A tryptophan in a loop just beyond a helix marks one side of the binding site on this helix-turn-helix protein from Hyphomicrobiales. The binder was a nanobody, numbered here sequentially along its chain. No design was ever made or tested, so structures and binding effects alike are predictions.

Target: MVTARQIRAARAWLGWSQQDLADRSKVAKRTIAEFELGNRVPYDRTLRDLKEALEAAGIIFQFDGMSGTGISGPSEQLGRRLIEGTDGN

Starting nanobody: QVQLQESGGGLVQAGGSLRLSCAASGTTLRLYGMGWYRQAPGKQREWVAGIFTGGIIKYADFVKGRFTISRDNAKNTVFLQMNSLKPEDTAVYYCNRVNYFTKEADGPWGKGTQVTVSS

Predicted starting complex, target first:
């Protein structure tokens, strides 16, 4: 299942606060904050809700067996602030 | 509650252009991929284009460079510029929140805006 480090990295990649992820996932912000601090591991259903919200936004979670090893996410276009873009992928 | 209102459709000759708009309320568009879908009579609704976090944009193969999706997060609005229109583009066009990988819609449907392309 996804790790706290993967969740934090995914949020950072998307430019999302903990509140943004809470709004997107319908998981309480406090639950996300406690998980990211390492104070509490939520139930599997809650972890799945966080994972699915981030995947719907384009995050891929990477694993080596059961161990979360990283993320990949949607790339930013070069110069995105100066160019409203089309993207061939 | 989430509401999506499409506008900008109309009747246009083949080869012409239209610009569709989608105003959203009750949701923060910045947090979602947004897309356009269309439904011709007797057909299933199909995904046309999507715009995602970080400015990532994707199009259905049939678009072939004729359409451009964009958005203005401050105005909570998504646009579809349609050029080189063909009679087969005739449909009701809808916007919605879209899943990055599956292209499935993830919200309520608006009324849509009719696009009619005459030959």

Initially, the nanobody's CDR1 loop lay against that tryptophan, Trp16, and nearby target residues Asp20 and Arg24. CDR2 reached target Leu14, Pro74 and Ser75, while CDR3 covered target Ala56 through Ile60 and Pro74. Each mutant carried several nanobody replacements and was compared with the parent, the best design so far.

## Mutant 1: R30Y/V98S

In CDR1, Arg30 formed a salt bridge with target Asp20, while Val98 in CDR3 only brushed target Ala56. Binding was evaluated for R30Y/V98S, which was predicted to hurt it badly. No reliable pose emerged. Tyrosine cannot supply the positive charge that paired with the aspartate, a plausible cause, though V98S may have contributed.

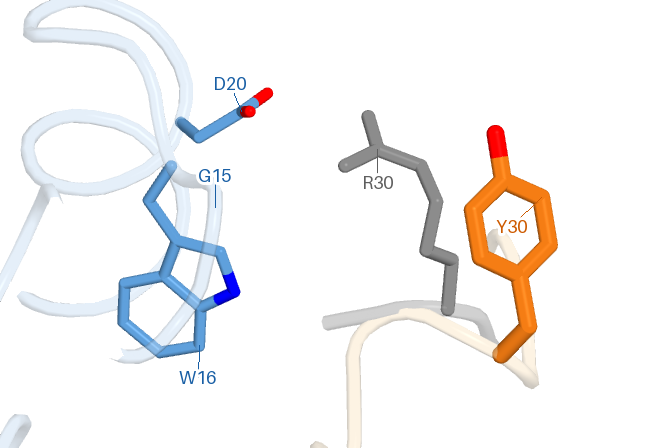
R30Y is overlaid on the parent's pose near target Trp16 and Asp20, with the old side chain gray, the new one orange and target residues blue. The close-ups each come from a single predicted structure, whose polar contacts are dashed; the text goes by what most predictions agree on, which may be fewer bonds.

## Mutant 2: G54L/I57H

Both replacements fell in CDR2, where Gly54 grazed target Glu76 and Ile57 had no lasting contact. Predicted binding under G54L/I57H was improved, and this mutant became the parent. The pose shifted: Leu54 packed against target Pro74, His57 brushed Gln77, and binder Thr53 lost its packing on target Leu14. Giving the proline ring a nonpolar partner probably helped, but the two replacements were not separated.

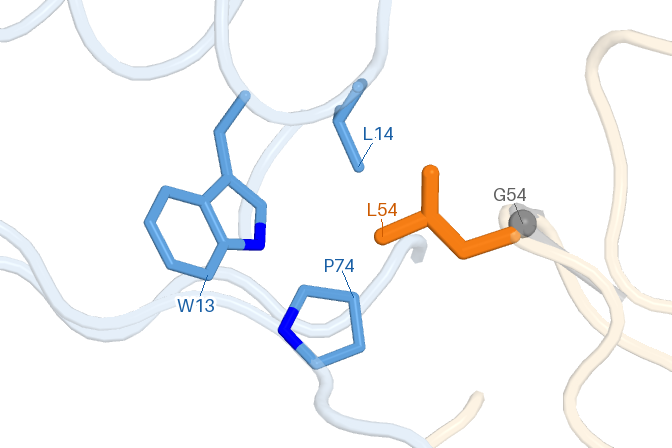
G54L is shown near target Trp13, Leu14 and Pro74, with the old binder overlaid on the new pose.

## Mutant 3: L54D/Y100G

Leu54 rested on target Pro74. Tyr100, in CDR3, packed against target Ala57, Gly58 and Pro74 and shared a backbone hydrogen bond with Ala56. The L54D/Y100G mutant was compared with the parent, and its predicted binding was judged far worse. It had no credible pose. Placing a charge beside the proline and deleting the aromatic ring likely stripped nonpolar cover from the same patch.

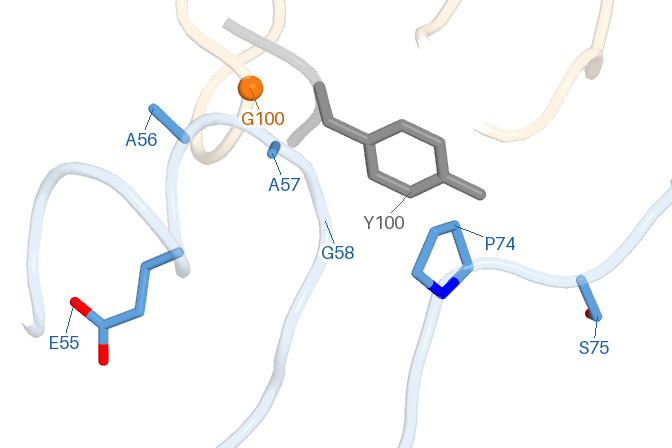
Y100G is overlaid on the parent's pose beside target Ala56, Ala57, Gly58 and Pro74.

## Mutant 4: L31F/K58Q/F101I

Leu31 lay against target Trp16 and Asp20, its backbone hydrogen-bonded to Arg24. Binder Lys58 skimmed target Thr86 and Asp87, and Phe101 packed on target Gly58 and Ile60. Modelling L31F/K58Q/F101I indicated a severe loss of binding, with no dependable pose. The replacements at 31 and 101 stayed hydrophobic, so shape may have mattered as much as nonpolar character.

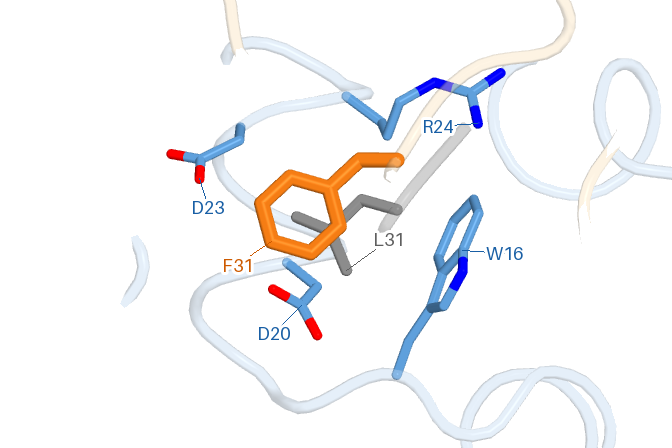
L31F is shown among target Trp16, Asp20, Asp23 and Arg24.

## Mutant 5: L31R/Y32G/Y100F

Leu31 and Tyr32 both met target Arg24, while Tyr100 covered the target's Ala56 to Gly58 stretch. Binding under L31R/Y32G/Y100F was predicted to be greatly impaired, and the binder could not be placed reliably. Arg31 would bring a like charge near target Arg24 just as Gly32 removed the ring packed against it. That left the cost of losing Tyr100's hydroxyl unknown.

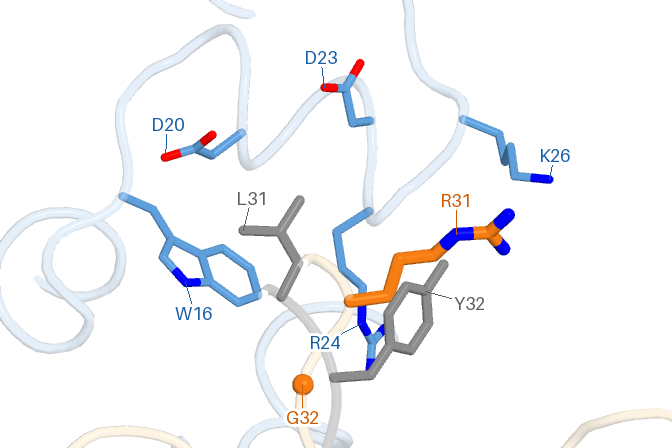
L31R/Y32G is overlaid on the parent's pose near target Trp16, Asp20 and Arg24.

## Mutant 6: Y32R/F101G

Tyr32 leaned on target Arg24, and Phe101 on target Gly58 and Ile60. Against the parent, Y32R/F101G was judged far worse in computed binding. No convincing complex formed. An aromatic ring can lie favorably along an arginine, whereas another arginine may repel it, and glycine at 101 left no side chain for packing.

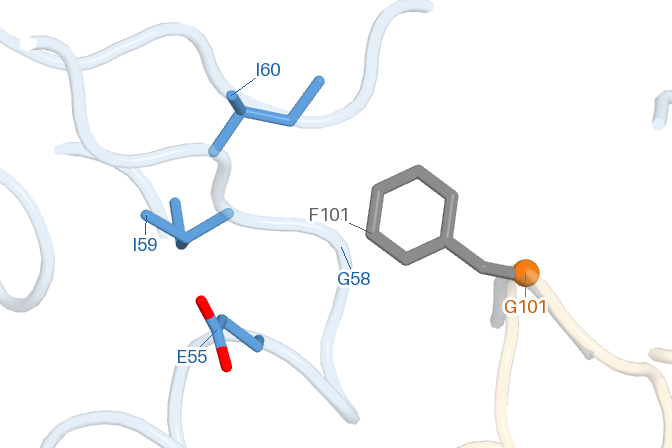
F101G is overlaid on the parent's pose beside target Gly58, Ile59 and Ile60.

## Mutant 7: L54V/F101L

These replacements shrank Leu54, on target Pro74, and Phe101, on target Gly58 and Ile60. When evaluated, L54V/F101L hurt predicted binding. Val54 still reached the proline in a shifted pose, but Leu101 packed on target Glu55 instead, and binder Tyr100 lost target Ala57. Leucine may have been a poor substitute for the flat ring, although the shorter valine could share the blame.

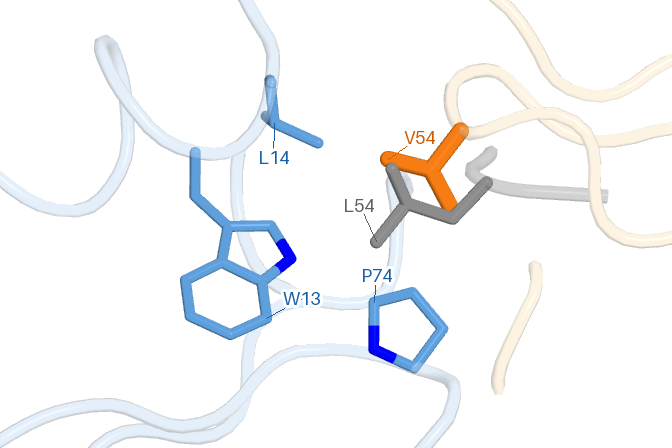
L54V is shown beside target Trp13, Leu14 and Pro74.

## Mutant 8: Y32S/Y59I

Tyr32 packed against target Arg24, whereas Tyr59 in CDR2 scarcely met target Asp87. Expected binding under Y32S/Y59I was sharply impaired, and no trustworthy pose was found. Serine kept a hydroxyl at 32 but discarded the ring, which suggested that the ring mattered. Tyr59 might also have supported the nanobody's own structure.

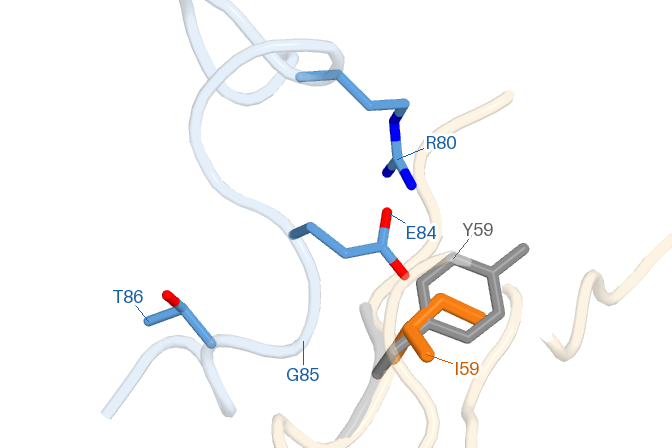
Y59I is overlaid on the parent's pose near target Arg80, Glu84, Gly85 and Thr86.

## Mutant 9: R30Y/H57T

Arg30 paired with target Asp20, and His57 lightly touched target Gln77. The R30Y/H57T mutant's predicted binding was judged much worse than the parent's. Its placement was uncertain. R30Y had now fared badly with two different companions, strengthening the case for the salt bridge without isolating it.

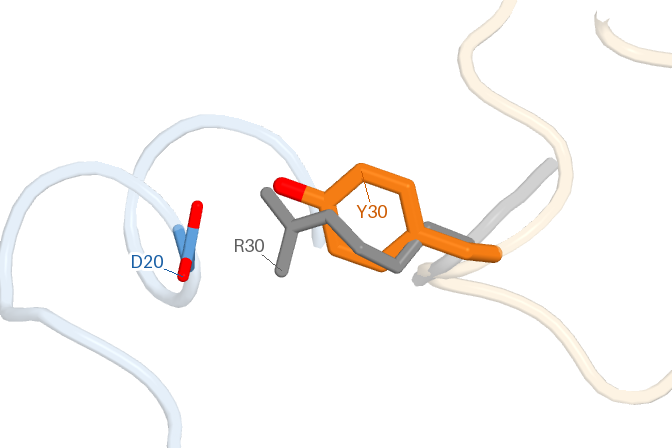
R30Y is overlaid on the parent's pose next to target Asp20.

## Mutant 10: H57I/K103G

His57, at the edge of target Gln77, reverted to isoleucine, and glycine replaced Lys103, a CDR3 residue lying against target Asp87. Evaluation of H57I/K103G predicted a large drop in binding, with no reliable pose. Losing a positive charge near the aspartate or loosening CDR3 could explain this, as could a role for His57 that its faint contact did not reveal.

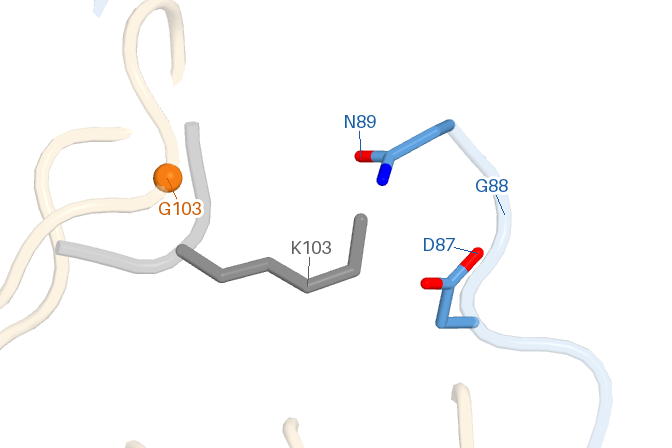
K103G is overlaid on the parent's pose near target Asp87, Gly88 and Asn89.

## Mutant 11: L54F/H57I/F101N

Leu54 contacted target Pro74, His57 grazed target Gln77, and Phe101 covered target Gly58 and Ile60. Modelled binding under L54F/H57I/F101N was heavily impaired. In a shifted pose, Phe54 packed on target Leu14 instead, Ile57 made no lasting contact, and Asn101 hydrogen-bonded to the backbone of target Glu55. The new contacts apparently did not repay the lost packing.

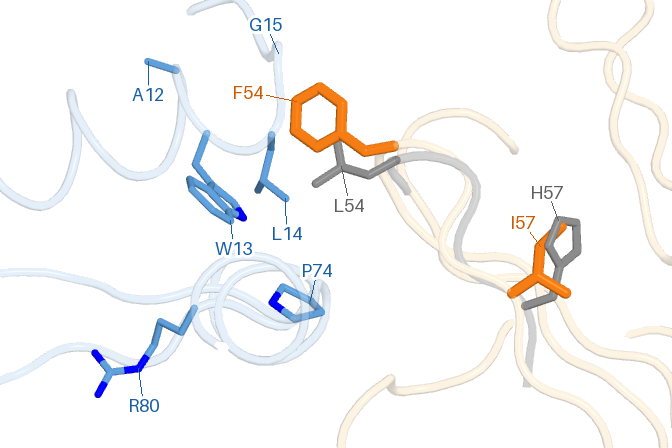
L54F/H57I is shown near target Trp13, Leu14, Pro74 and Arg80.

## Mutant 12: Y32H/I56L/K103F

Tyr32 lay on target Arg24, Ile56 of CDR2 on target Pro74 and Ser75, and Lys103 on target Asp87. Set against the parent, Y32H/I56L/K103F was predicted to bind far worse. No credible pose emerged. Histidine's smaller, more polar ring may have suited the arginine less well, but the reshaped side chain at 56 and the lost lysine were also possible causes.

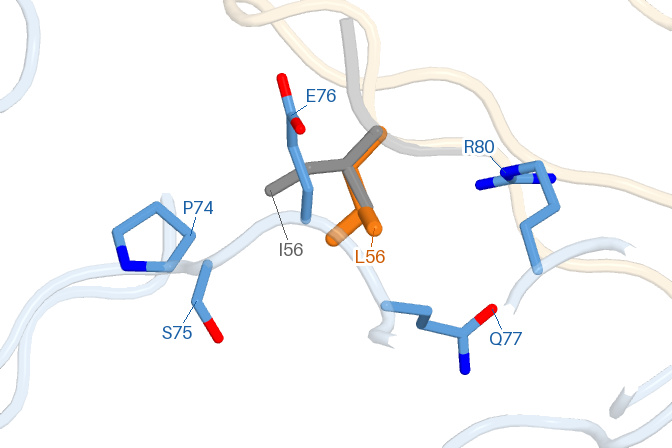
I56L is overlaid on the parent's pose beside target Pro74, Ser75 and Gln77.

## Mutant 13: N99L/Y100K

In CDR3, Asn99 packed on target Ala56, and Tyr100 spanned target Ala56 to Gly58 and Pro74. Binding was evaluated for N99L/Y100K, which was predicted to weaken it. The nanobody adopted a different pose, with Leu99 making no steady contact and Lys100 packing only on target Ala56, without the backbone hydrogen bond. A flexible, charged chain probably could not replace a broad ring on this nonpolar surface.

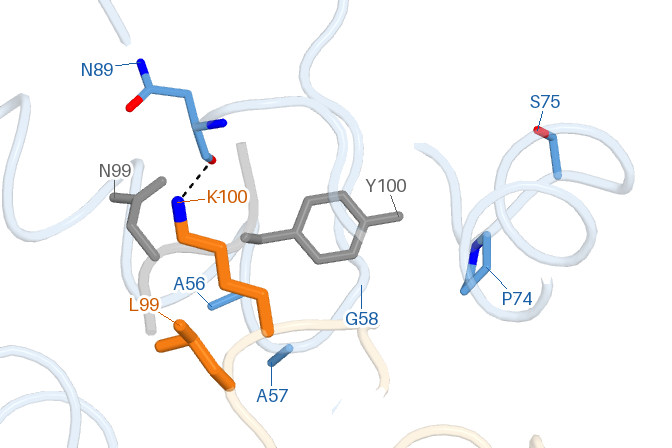
N99L/Y100K is shown near target Ala56, Ala57, Gly58 and Pro74.

## Mutant 14: G55N/I56Q

In CDR2, Gly55 had no lasting contact, while Ile56 rested on target Pro74 and Ser75. Under G55N/I56Q, predicted binding was improved, making this the new parent. Asn55 hydrogen-bonded to the backbone of target Gln77, and Gln56 kept the packing on Pro74 but not Ser75. Polar amides plausibly suited the exposed backbone of this target loop, though neither was tried alone.

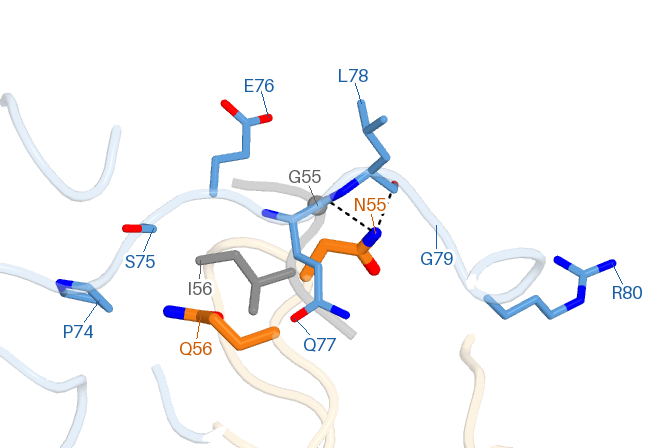
G55N/I56Q is shown along the target stretch from Pro74 to Arg80.

## Mutant 15: L54Q/Y100K

Leu54 now packed against target Leu14, Pro74 and Glu76 and shared a backbone hydrogen bond with Gln77. Tyr100 still covered target Ala56 to Gly58 and Pro74. The L54Q/Y100K mutant was judged far worse than its parent in predicted binding and had no dependable pose. As in Mutant 3, two of the proline's partners had been replaced together, likely undoing their nonpolar packing.

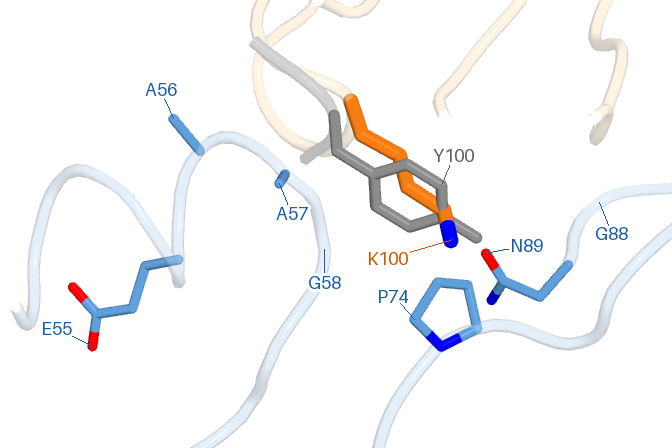
Y100K is overlaid on the parent's pose near target Ala56, Ala57, Gly58 and Pro74.

## Mutant 16: L29I/T53V/N99L

Leu29 in CDR1 made no steady contact, Thr53 skimmed target Leu14, Trp16 and Ala57, and Asn99 lay on target Ala56. On evaluation, L29I/T53V/N99L helped predicted binding and became the parent. Val53 packed against target Leu14 and Trp16, Leu99 stayed on Ala56, and Ile29 remained out of contact. Binder Leu31 gained packing on target Arg24, while Phe101 lost a contact it had acquired with target Glu55.

Exchanging threonine's hydroxyl for a methyl probably suited the hydrophobic pair, though the credit could not be divided. N99L's presence here also pointed to Y100K as the likelier liability in Mutant 13.

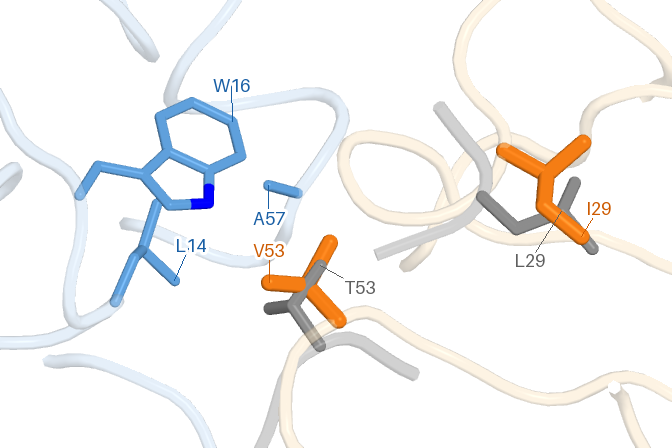
L29I/T53V is shown with target Leu14, Trp16 and Ala57.

## Mutant 17: L31G/V53I/Y100K

Leu31 packed on target Trp16, Asp20 and Arg24, Val53 on target Leu14 and Trp16, and Tyr100 on target Ala57, Gly58 and Pro74. Computed binding under L31G/V53I/Y100K was severely impaired, with no convincing pose. Packing was probably lost in both CDR1 and CDR3, masking any effect of the extra carbon at 53.

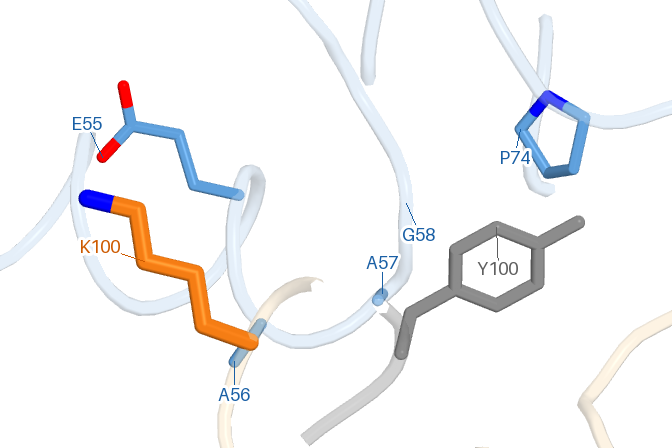
Y100K is overlaid on the parent's pose beside target Glu55 to Gly58 and Pro74.

## Mutant 18: L31P/Y100M

Besides their packing, Leu31 and Tyr100 made backbone hydrogen bonds to target Arg24 and Ala56, respectively. The L31P/Y100M mutant's predicted binding was judged far worse than the parent's. It could not be placed reliably. Proline may have distorted CDR1, and methionine, although nonpolar, lacks tyrosine's rigid, flat face.

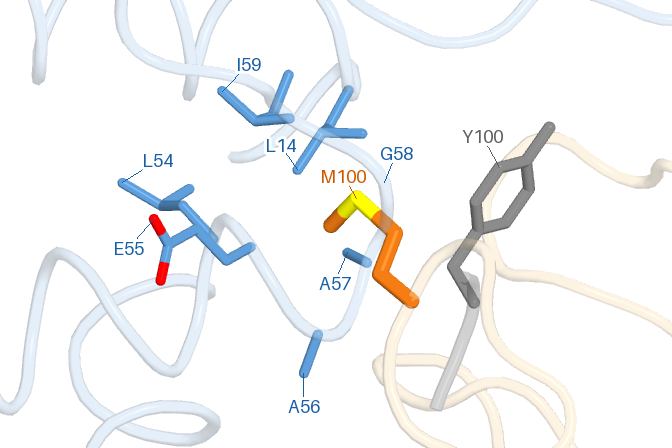
Y100M is overlaid on the parent's pose near target Leu14, Ala56, Ala57 and Gly58.

## What the predictions favor

Mutant 16 was the best design, carrying L29I/T53V/G54L/G55N/I56Q/I57H/N99L. It was predicted to bind far better than the starting nanobody, with a confidently modelled interface.

Final nanobody: QVQLQESGGGLVQAGGSLRLSCAASGTTIRLYGMGWYRQAPGKQREWVAGIFVLNQHKYADFVKGRFTISRDNAKNTVFLQMNSLKPEDTAVYYCNRVLYFTKEADGPWGKGTQVTVSS

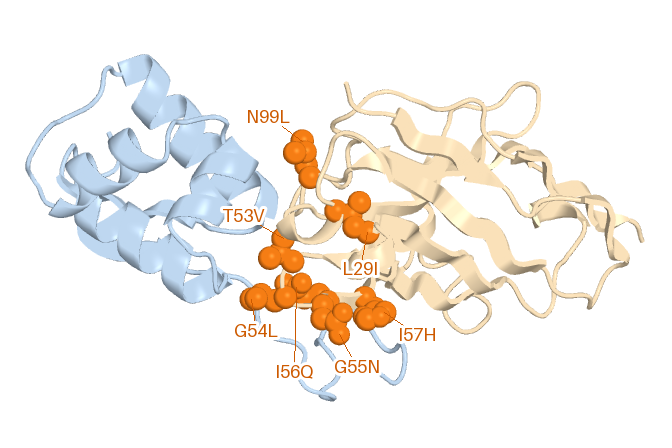
The final complex is shown with the target pale blue, the binder pale orange and the side chains that differ from the start as orange spheres.

Because replacements always came in groups, preferences at single positions remained inferences. In CDR1, the predictions favored a positive Arg30 opposite target Asp20, an aliphatic Leu31 against target Trp16, Asp20 and Arg24, and an aromatic Tyr32 along that arginine.

CDR2 offered the most room for predicted gains. It favored nonpolar Val53 on target Leu14 and Trp16, and Leu54 on target Leu14 and Pro74 with its backbone bonded to Gln77. Polar residues at binder positions 55 to 57 accompanied improvements, though they were not among the main final contacts.

In CDR3, the predictions accepted Leu99 on target Ala56 and favored keeping both rings: Tyr100 over target Ala57, Gly58 and Pro74, with its backbone bond to Ala56, and Phe101 on target Gly58 and Ile60. They argued against removing the charge at binder position 30, putting polar or charged side chains at 54, replacing Leu31 or Lys103, or giving up the aromatic residues at 32, 100 and 101.